Designing a minibinder against ArsR from Asticcacaulis

The target was the regulatory protein ArsR from Asticcacaulis, possibly a single domain of it. Its site was mainly helical, with nonpolar side chains bordered by charged and polar ones. All structures and outcomes here were computed, not measured, and real binding may differ.

Target sequence: MTVTAHDLQNLKPNVQRATRMLKLLASEHRLMILCRLFEGEASVSDLADYLGQPIAGTSQHLAKMRAENLVITRRDGQTIYYSIGDPAAQNIVSTLCEIYRR

Starting binder, 84 residues: DEEEFDEFFDEDEEYSDEGLYFLKEAMVYIFEFLAELFGLKTKNVRAYLFGLNSSELKKFAKRMVKALEGENPKENLKKFLAEI

Predicted starting complex, target first:
């Protein structure tokens, strides 16, 4: 029950991660993007196909998520791949995605 | 703060029924995670969230983000949980 000294040392980053997740839940499409990226990195065209949405709208979602450091990019030639930007946030995302896929 | 958060929120976005259910489940998980970190009870959170429509859920999320970004997130969350 009682928060330990170790839990207090990790408290602010975990609150910040949870707060970022709440902001993402403002859009069903952004939540779907996170669930797809949990399985591995993806290009914007992969994500647009997954959502069944135009690339332009998908790019707007990704820009918001990148601005909050929830996704990061890497370039491989002419293609940009997106992935979840904070490994500690992946535990939260994995649990949410397991709930959704049940 | 509120203006930046409004950029994140699309007030005109409509949730599908499945999406609304998933968003509520996700918010229950996040609140249970936060409550566990702070040693707080979450008995009423699920019933409260599942009673909300899409507009009310967005307002709830905005309120909670503001509380968590405030000076005393533990005390703010405790007060919020006592209200529901």
């Amino acid at each position: 029950m009682t928060v330990t000294a170790h839990d207090l040392q990790n408290l602010k980053p975990n609150v910040q991660r949870a707060t970022r997740m709440l902001k993402l839940l403002a859009s069903e499409h952004r939540l779907m993007i996170l669930c797809r990226l949990f399985e591995g990195e993806a290009s914007v065209s992969d994500l647009a196909d997954y959502l069944g949405q135009p690339i332009a709208g998908t790019s707007q979602h990704l820009a918001k998520m990148r601005a909050e450091n929830l996704v990061i990019t890497r370039r491989d030639g002419q293609t940009i791949y997106y992935s979840i930007g904070d490994p500690a946030a992946q535990n939260i995302v994995s649990t949410l995605c397991e709930i959704y896929r049940r | 703060d509120e203006e930046e958060f409004d950029e994140f929120f699309d007030e005109d976005e409509e949730y599908s029924d499945e999406g609304l259910y998933f968003l509520k489940e996700a918010m229950v998980y996040i609140f249970e995670f936060l409550a566990e970190l702070f040693g707080l009870k979450t008995k009423n959170v699920r019933a409260y969230l599942f009673g909300l429509n899409s507009s009310e859920l967005k307002k709830f999320a905005k309120r909670m983000v503001k509380a968590l970004e405030g000076e005393n997130p533990k005390e703010n969350l405790k007060k919020f949980l006592a209200e529901i």

The starting binder met the target through an N-terminal loop and helices 1 and 3, and served as the first lead. Each round made its edits together on the current lead.

After Y29I+F33Q, the binder was predicted to hold the target about as tightly as the current lead. In helix 1, position 29 moved from target Ile92 to Thr95, and Gln33 gave up the phenylalanine's contact with target Asn14. Neither ring seemed essential at this stage, and the lead was unchanged.

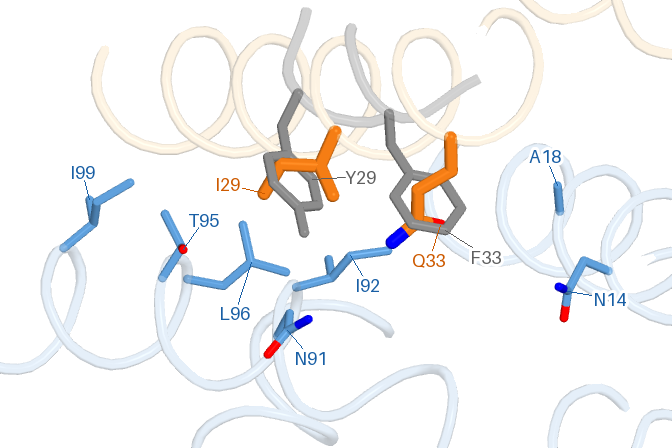
Y29I+F33Q near target Asn14, Ile92 and Thr95, with old side chains gray, new ones orange and target residues blue. Throughout, dashed lines are the polar contacts of just the one model drawn; the text counts only contacts that most of the models share.

The E13D+E69D variant was set against the current lead, and its predicted binding was inferior. Binder Glu13, in the loop, had hydrogen-bonded to target Ser27 and the Glu28 backbone; the shorter aspartate made no steady contact. In helix 3, Asp69 kept the salt bridge to target Lys23 but left Thr19. Lost reach may explain the result, and both edits were dropped.

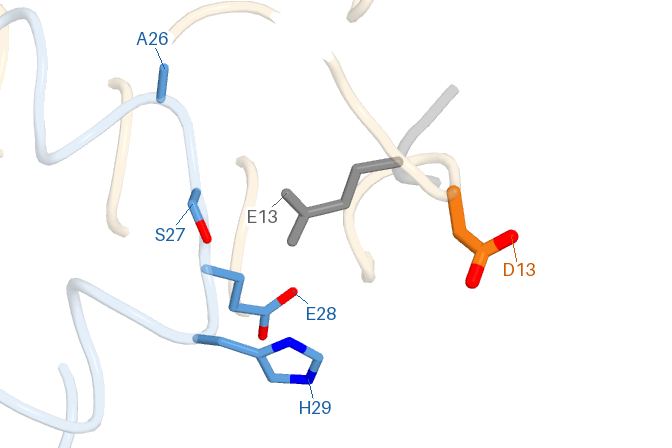
E13D beside target Ala26, Ser27 and Glu28.

When Y21E+F22M was introduced, predicted binding improved, and the variant became the current lead. Position 21 in helix 1 had no steady contact before or after. Met22 kept target Leu31 and Tyr100 but lost Cys35 and Leu96, while binder Leu23 gained target Ala26 and binder Met27 gained target Leu22. A flexible methionine may have let the helix settle differently.

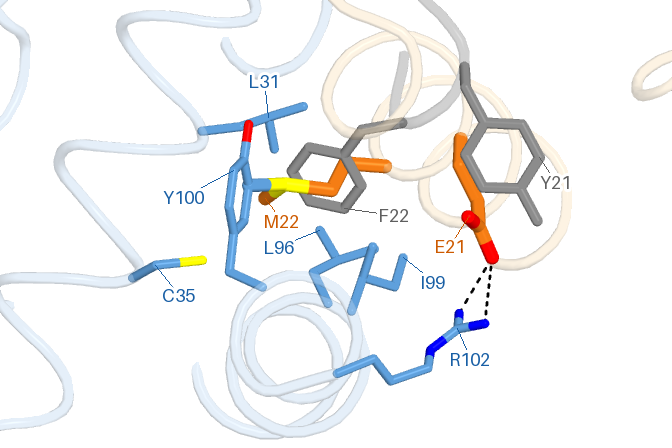
Y21E+F22M near target Leu31, Cys35, Leu96 and Tyr100.

After V65D+L68F, the binder was predicted to hold on far more loosely, and the pair was discarded. In helix 3, Val65 had rested against target Leu22 and Lys23, and Leu68 against Thr19. The variant could not be placed reliably, so its contacts were unknown. A charge beside a leucine and crowding by the new ring were both plausible causes.

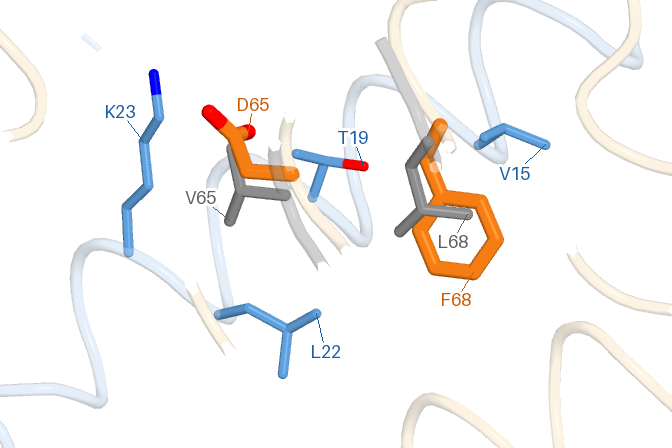
V65D+L68F with target Val15, Thr19, Leu22 and Lys23.

The F8M+E25D variant was inferior to the current lead in predicted binding and was not kept. Loop residue Met8 preserved the phenylalanine's contacts with target Lys23, Leu24 and Arg30 and added Lys64. In helix 1, Asp25 traded a faint touch on target Leu96 and Ile99 for a hydrogen bond to Tyr100. These gains did not explain the decline, though binder Met27 lost target Leu22 and binder Pro73 lost target Val15.

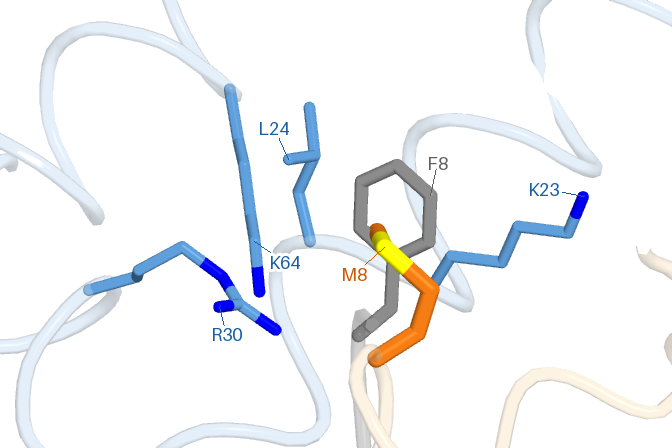
F8M among target Lys23, Leu24, Arg30 and Lys64.

With F9D+E18Q introduced, predicted binding held steady and the lead stood. Asp9 lost the loop's contact with target Ala26, which binder Phe8 took over. In helix 1, Glu18 had only grazed target Tyr100, whereas Gln18 lay against it and hydrogen-bonded to the backbone of Ile99 and Tyr100. The loop also lost hydrogen bonds, so gains and losses may have cancelled.

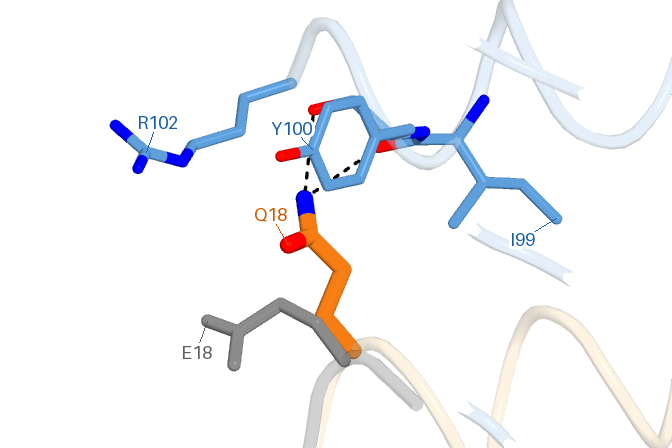
E18Q near target Ile99, Tyr100 and Arg102.

After D17E+L23F+K78Q, the binder was expected to hold the target more tightly, and all three edits were carried forward. Positions 17 and 78 made no steady contact in either form. In helix 1, Leu23 had touched target Ala26 and Leu31, while Phe23 covered Leu22, Leu25 and Ala26. The ring may have suited this nonpolar patch, and an unfavorable approach of binder Glu13 to target Glu28 also disappeared.

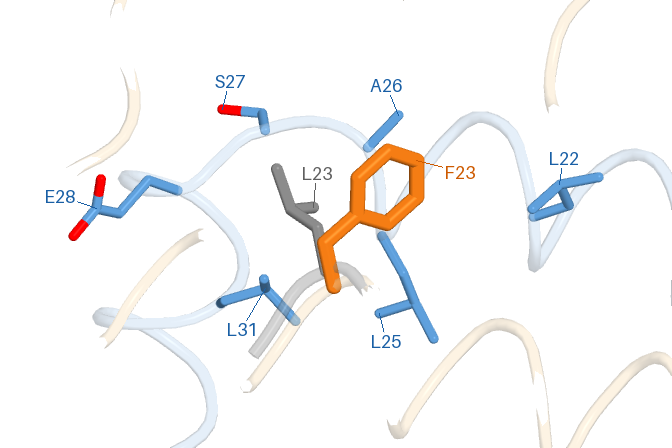
L23F with target Leu22, Leu25, Ala26 and Leu31.

Set against the current lead, E18Y+E21H showed inferior predicted binding and was rejected. Binder Glu21 had by now formed a salt bridge with target Arg102; histidine lost it while staying against Ile99. Tyr18 only brushed target Glu28 instead of Ile99 and Tyr100. The missing charge pair was a likely contributor.

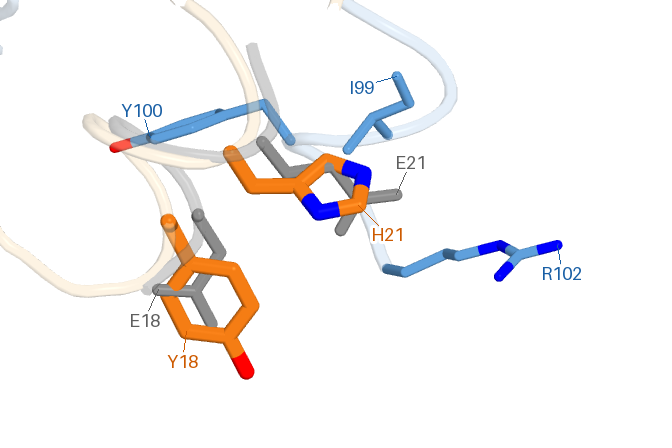
E18Y+E21H near target Ile99, Tyr100 and Arg102.

When F23D+P73K was introduced, predicted binding declined sharply, leaving the lead in place. Asp23 kept only target Leu25 from the ring's patch. In helix 4, Pro73 had sat against target Val15, which lysine hardly reached. Both edits brought charge to nonpolar surfaces, where shedding water was probably costly.

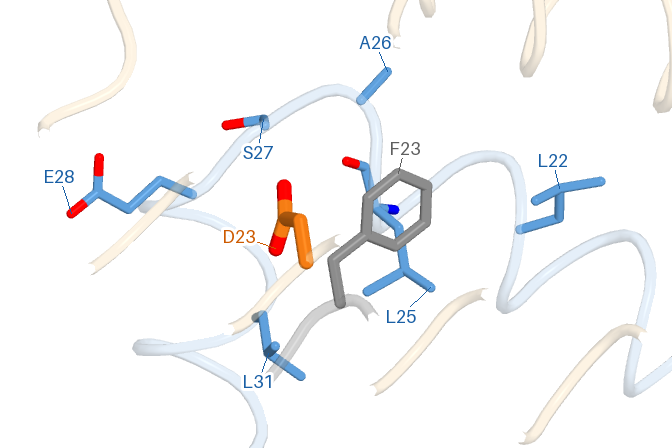
F23D with target Leu22, Leu25 and Ala26.

After D10L+F33Y, the binder was predicted to grip more tightly and became the current lead. Loop position 10 stayed free of steady contacts. Tyr33 kept target Val3, Asn14 and Ala18, reached Met1, and added a hydrogen bond to Asp7, which its hydroxyl made possible. The loop also engaged more, with binder Phe5 against target Lys23 and binder Glu11 bonding to target Arg30 and His61. Either region could have supplied the gain.

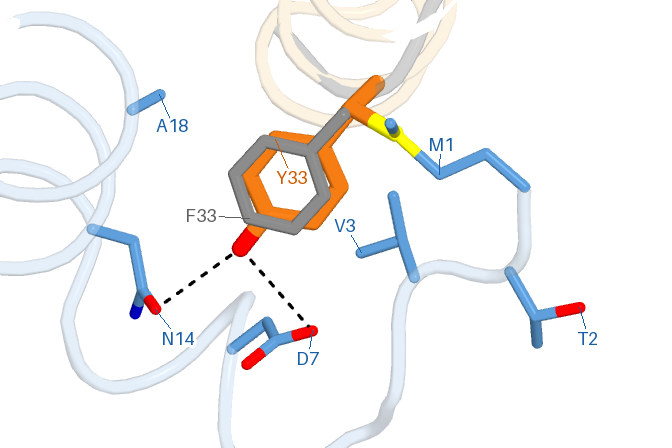
F33Y near target Met1, Val3, Asp7, Asn14 and Ala18.

The I30F+E69K variant was far inferior in modelled binding and was dropped. In helix 1, Phe30 kept target Ala18 and Met21 but exchanged Leu22 for Leu25 and Ile92, perhaps being too large for the isoleucine's place. Lys69 lost target Thr19 and the salt bridge to Lys23, as would be expected from reversing its charge.

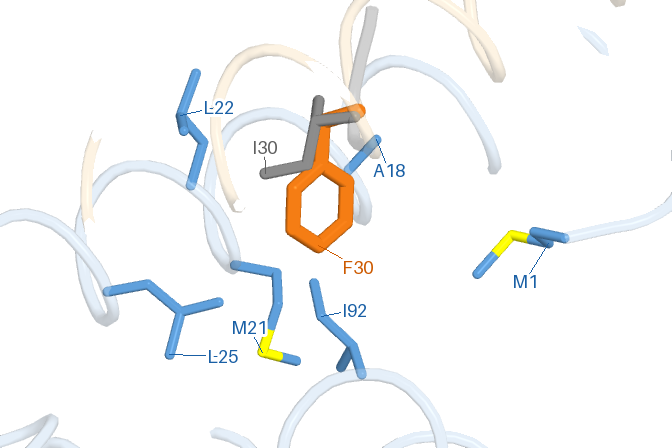
I30F among target Ala18, Met21, Leu22, Leu25 and Ile92.

With Y15Q+L34M, predicted binding fell steeply, and the lead stayed. Loop residue Tyr15 had lain against target Ala26 and Glu28 and hydrogen-bonded to the Ala26 backbone; glutamine only skimmed them. Met34 in helix 1 touched target Val15 and Ala18 just as leucine had, making the lost tyrosine the likelier cause.

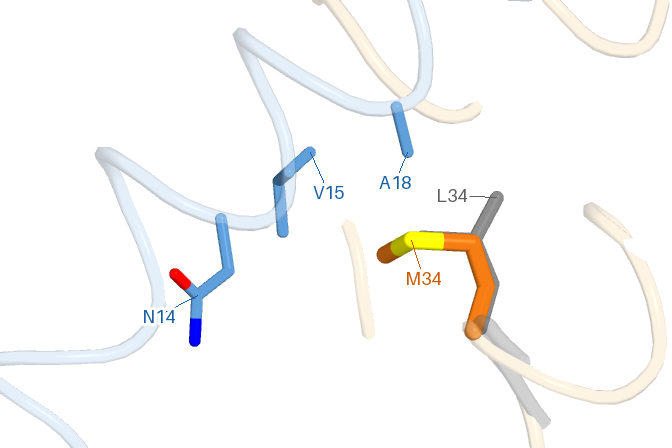
L34M beside target Asn14, Val15 and Ala18.

After M22W+E36F, the binder was expected to hold on much more loosely, and neither edit was kept. Trp22 retained target Leu31, Ile99 and Tyr100, added Cys35 and hydrogen-bonded to the Leu96 backbone. Further along helix 1, Phe36 lost the glutamate's contact with target Val3. Binder Glu21 left target Ile99 and binder Glu11 lost its salt bridge, so the bulky indole may have shifted the binder.

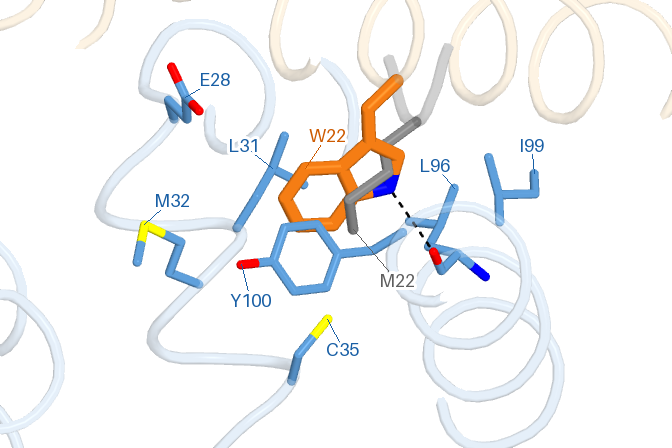
M22W among target Leu31, Cys35, Leu96, Ile99 and Tyr100.

Compared with the current lead, A26I+P73V was far inferior in predicted binding and was set aside. In helix 1, Ile26 added target Leu31 to the alanine's Leu25 and Leu96, and Val73 still met target Val15. These contacts did not explain the drop. Crowding at position 26 or losing proline's backbone constraint might have contributed.

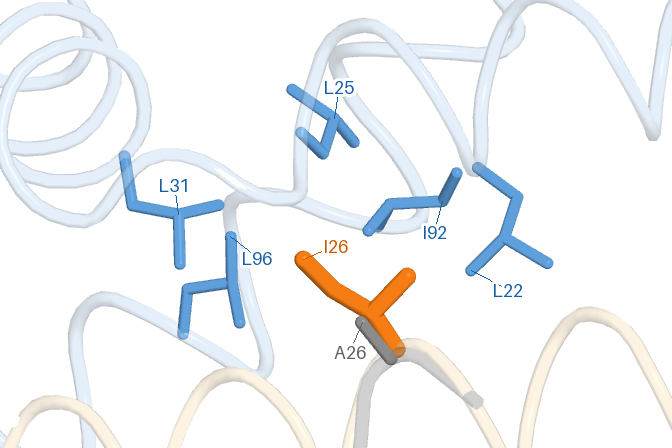
A26I among target Leu25, Leu31 and Leu96.

When Y15L+E25Q+M27L was introduced, predicted binding declined greatly, and the lead was retained. Gln25 added target Leu96 to Ile99, and Leu27 met target Leu22 more fully than methionine had. Leu15, however, kept only target Glu28, losing Ala26 and its backbone hydrogen bond. This again suggested a role for the binder's tyrosine.

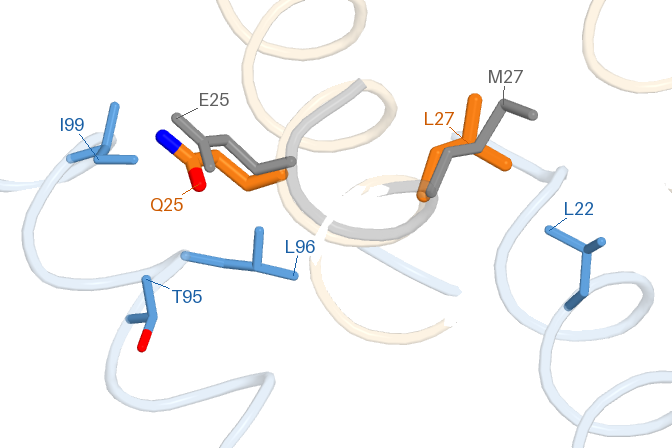
E25Q+M27L near target Leu22, Leu96 and Ile99.

After E18I+M27V, the binder was predicted to hold the target more tightly, and it became the current lead. Ile18 settled against target Ile99 and Tyr100, which glutamate had only grazed, probably a better match for those largely nonpolar side chains. Val27, like methionine, scarcely reached target Leu22. Binder Glu25 also gained target Thr95, and binder Tyr29 hydrogen-bonded to the target's Ala88 backbone.

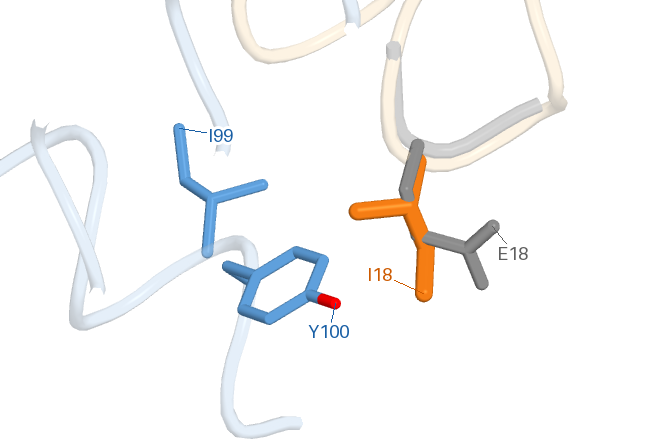
E18I beside target Ile99 and Tyr100.

The F8D+F9R+Y33M variant showed inferior predicted binding and was not adopted. Position 8 had no steady contact before or after, and Met33 kept the tyrosine's contact with target Ala18. Arg9 lost the phenylalanine's hold on target Lys23 and Ala26. Repulsion from that lysine was possible, and would fit the tolerance of aspartate here earlier.

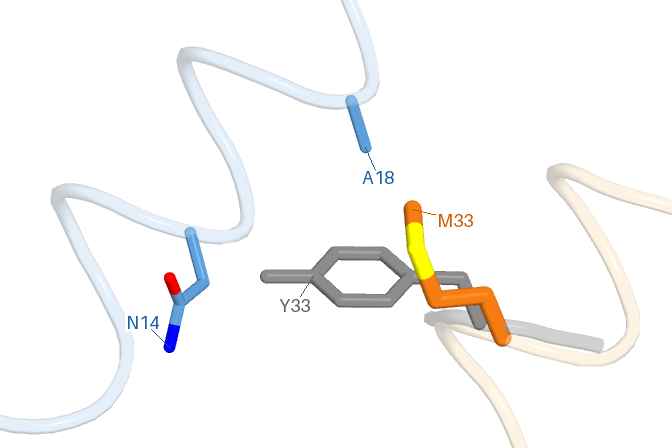
Y33M near target Asn14 and Ala18.

When E13M+F23V was introduced, predicted binding held steady, so the lead remained. Glu13 by now only skirted target Ala26, Ser27 and Glu28, and methionine made no steady contact. Val23 kept target Ala26 and swapped Leu25 for Leu31, while binder Val27 closed on target Leu22. Position 23 thus seemed to need nonpolar character more than a ring.

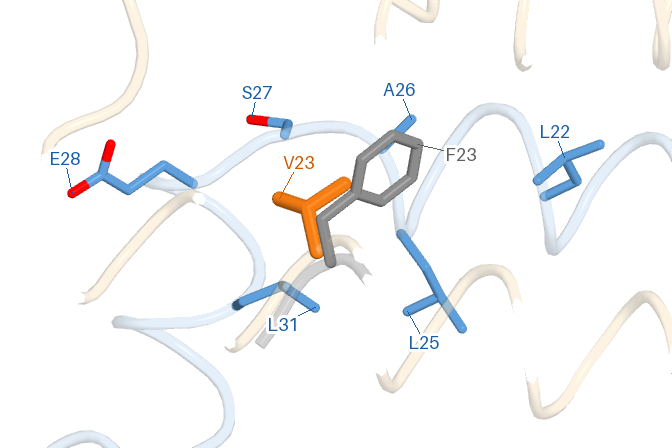
F23V with target Leu25, Ala26 and Leu31.

After S16N+F38N, the binder was predicted to hold on far more loosely, and the edits were discarded. Loop residue Ser16 had hydrogen-bonded to target Glu28 through both backbone and side chain; asparagine lost the backbone bond. In helix 1, Asn38 kept target Leu11 but lost Val15, placing a polar amide on a nonpolar surface. Either change could have been costly.

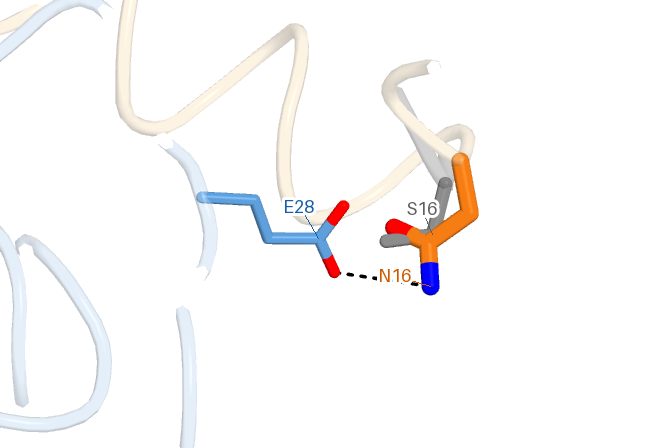
S16N beside target Glu28.

The best design overall was the lead formed by E18I+M27V, which also carried Y21E+F22M, D17E+L23F+K78Q and D10L+F33Y. Its predicted binding was far better than that of the start, and its interface was modelled with confidence.

Final sequence: DEEEFDEFFLEDEEYSEIGLEMFKEAVVYIFEYLAELFGLKTKNVRAYLFGLNSSELKKFAKRMVKALEGENPKENLQKFLAEI

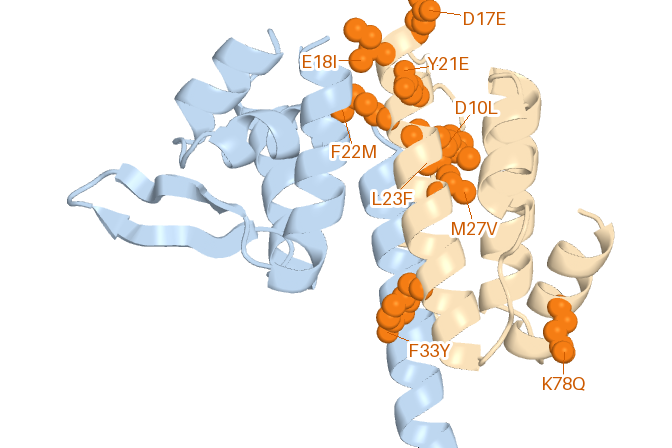
The final complex, with the target pale blue, the binder pale orange and side chains that differ from the start as orange spheres.

Since edits always came in groups, preferences at single positions were inferred. The predictions favored a nonpolar face along binder helix 1. Ile18 and Met22 covered the target's Ile99 and Tyr100, with Met22 also reaching Leu31 and Leu96. Phenylalanine or valine at binder position 23, a small Ala26 and Ile30 served the target stretch from Ala18 to Ala26. Binder Leu34, Leu37 and Phe38 covered target Leu11 and Val15, and nonpolar Met64, Val65, Leu68 and Pro73 completed the surface from target Val15 to Lys23.

At the edges, the predictions favored binder Tyr15 bonding to the target's Ala26 backbone, Ser16 bonding to target Glu28, and glutamates at binder positions 21 and 69 facing target Arg102 and Lys23. They disfavored variants with added bulk at binder positions 22, 26 or 30, charged or polar residues at 23, 38 or 65, a shortened or reversed charge at 69, or replacement of Tyr15 or Pro73. Extra contacts alone did not ensure better predicted binding.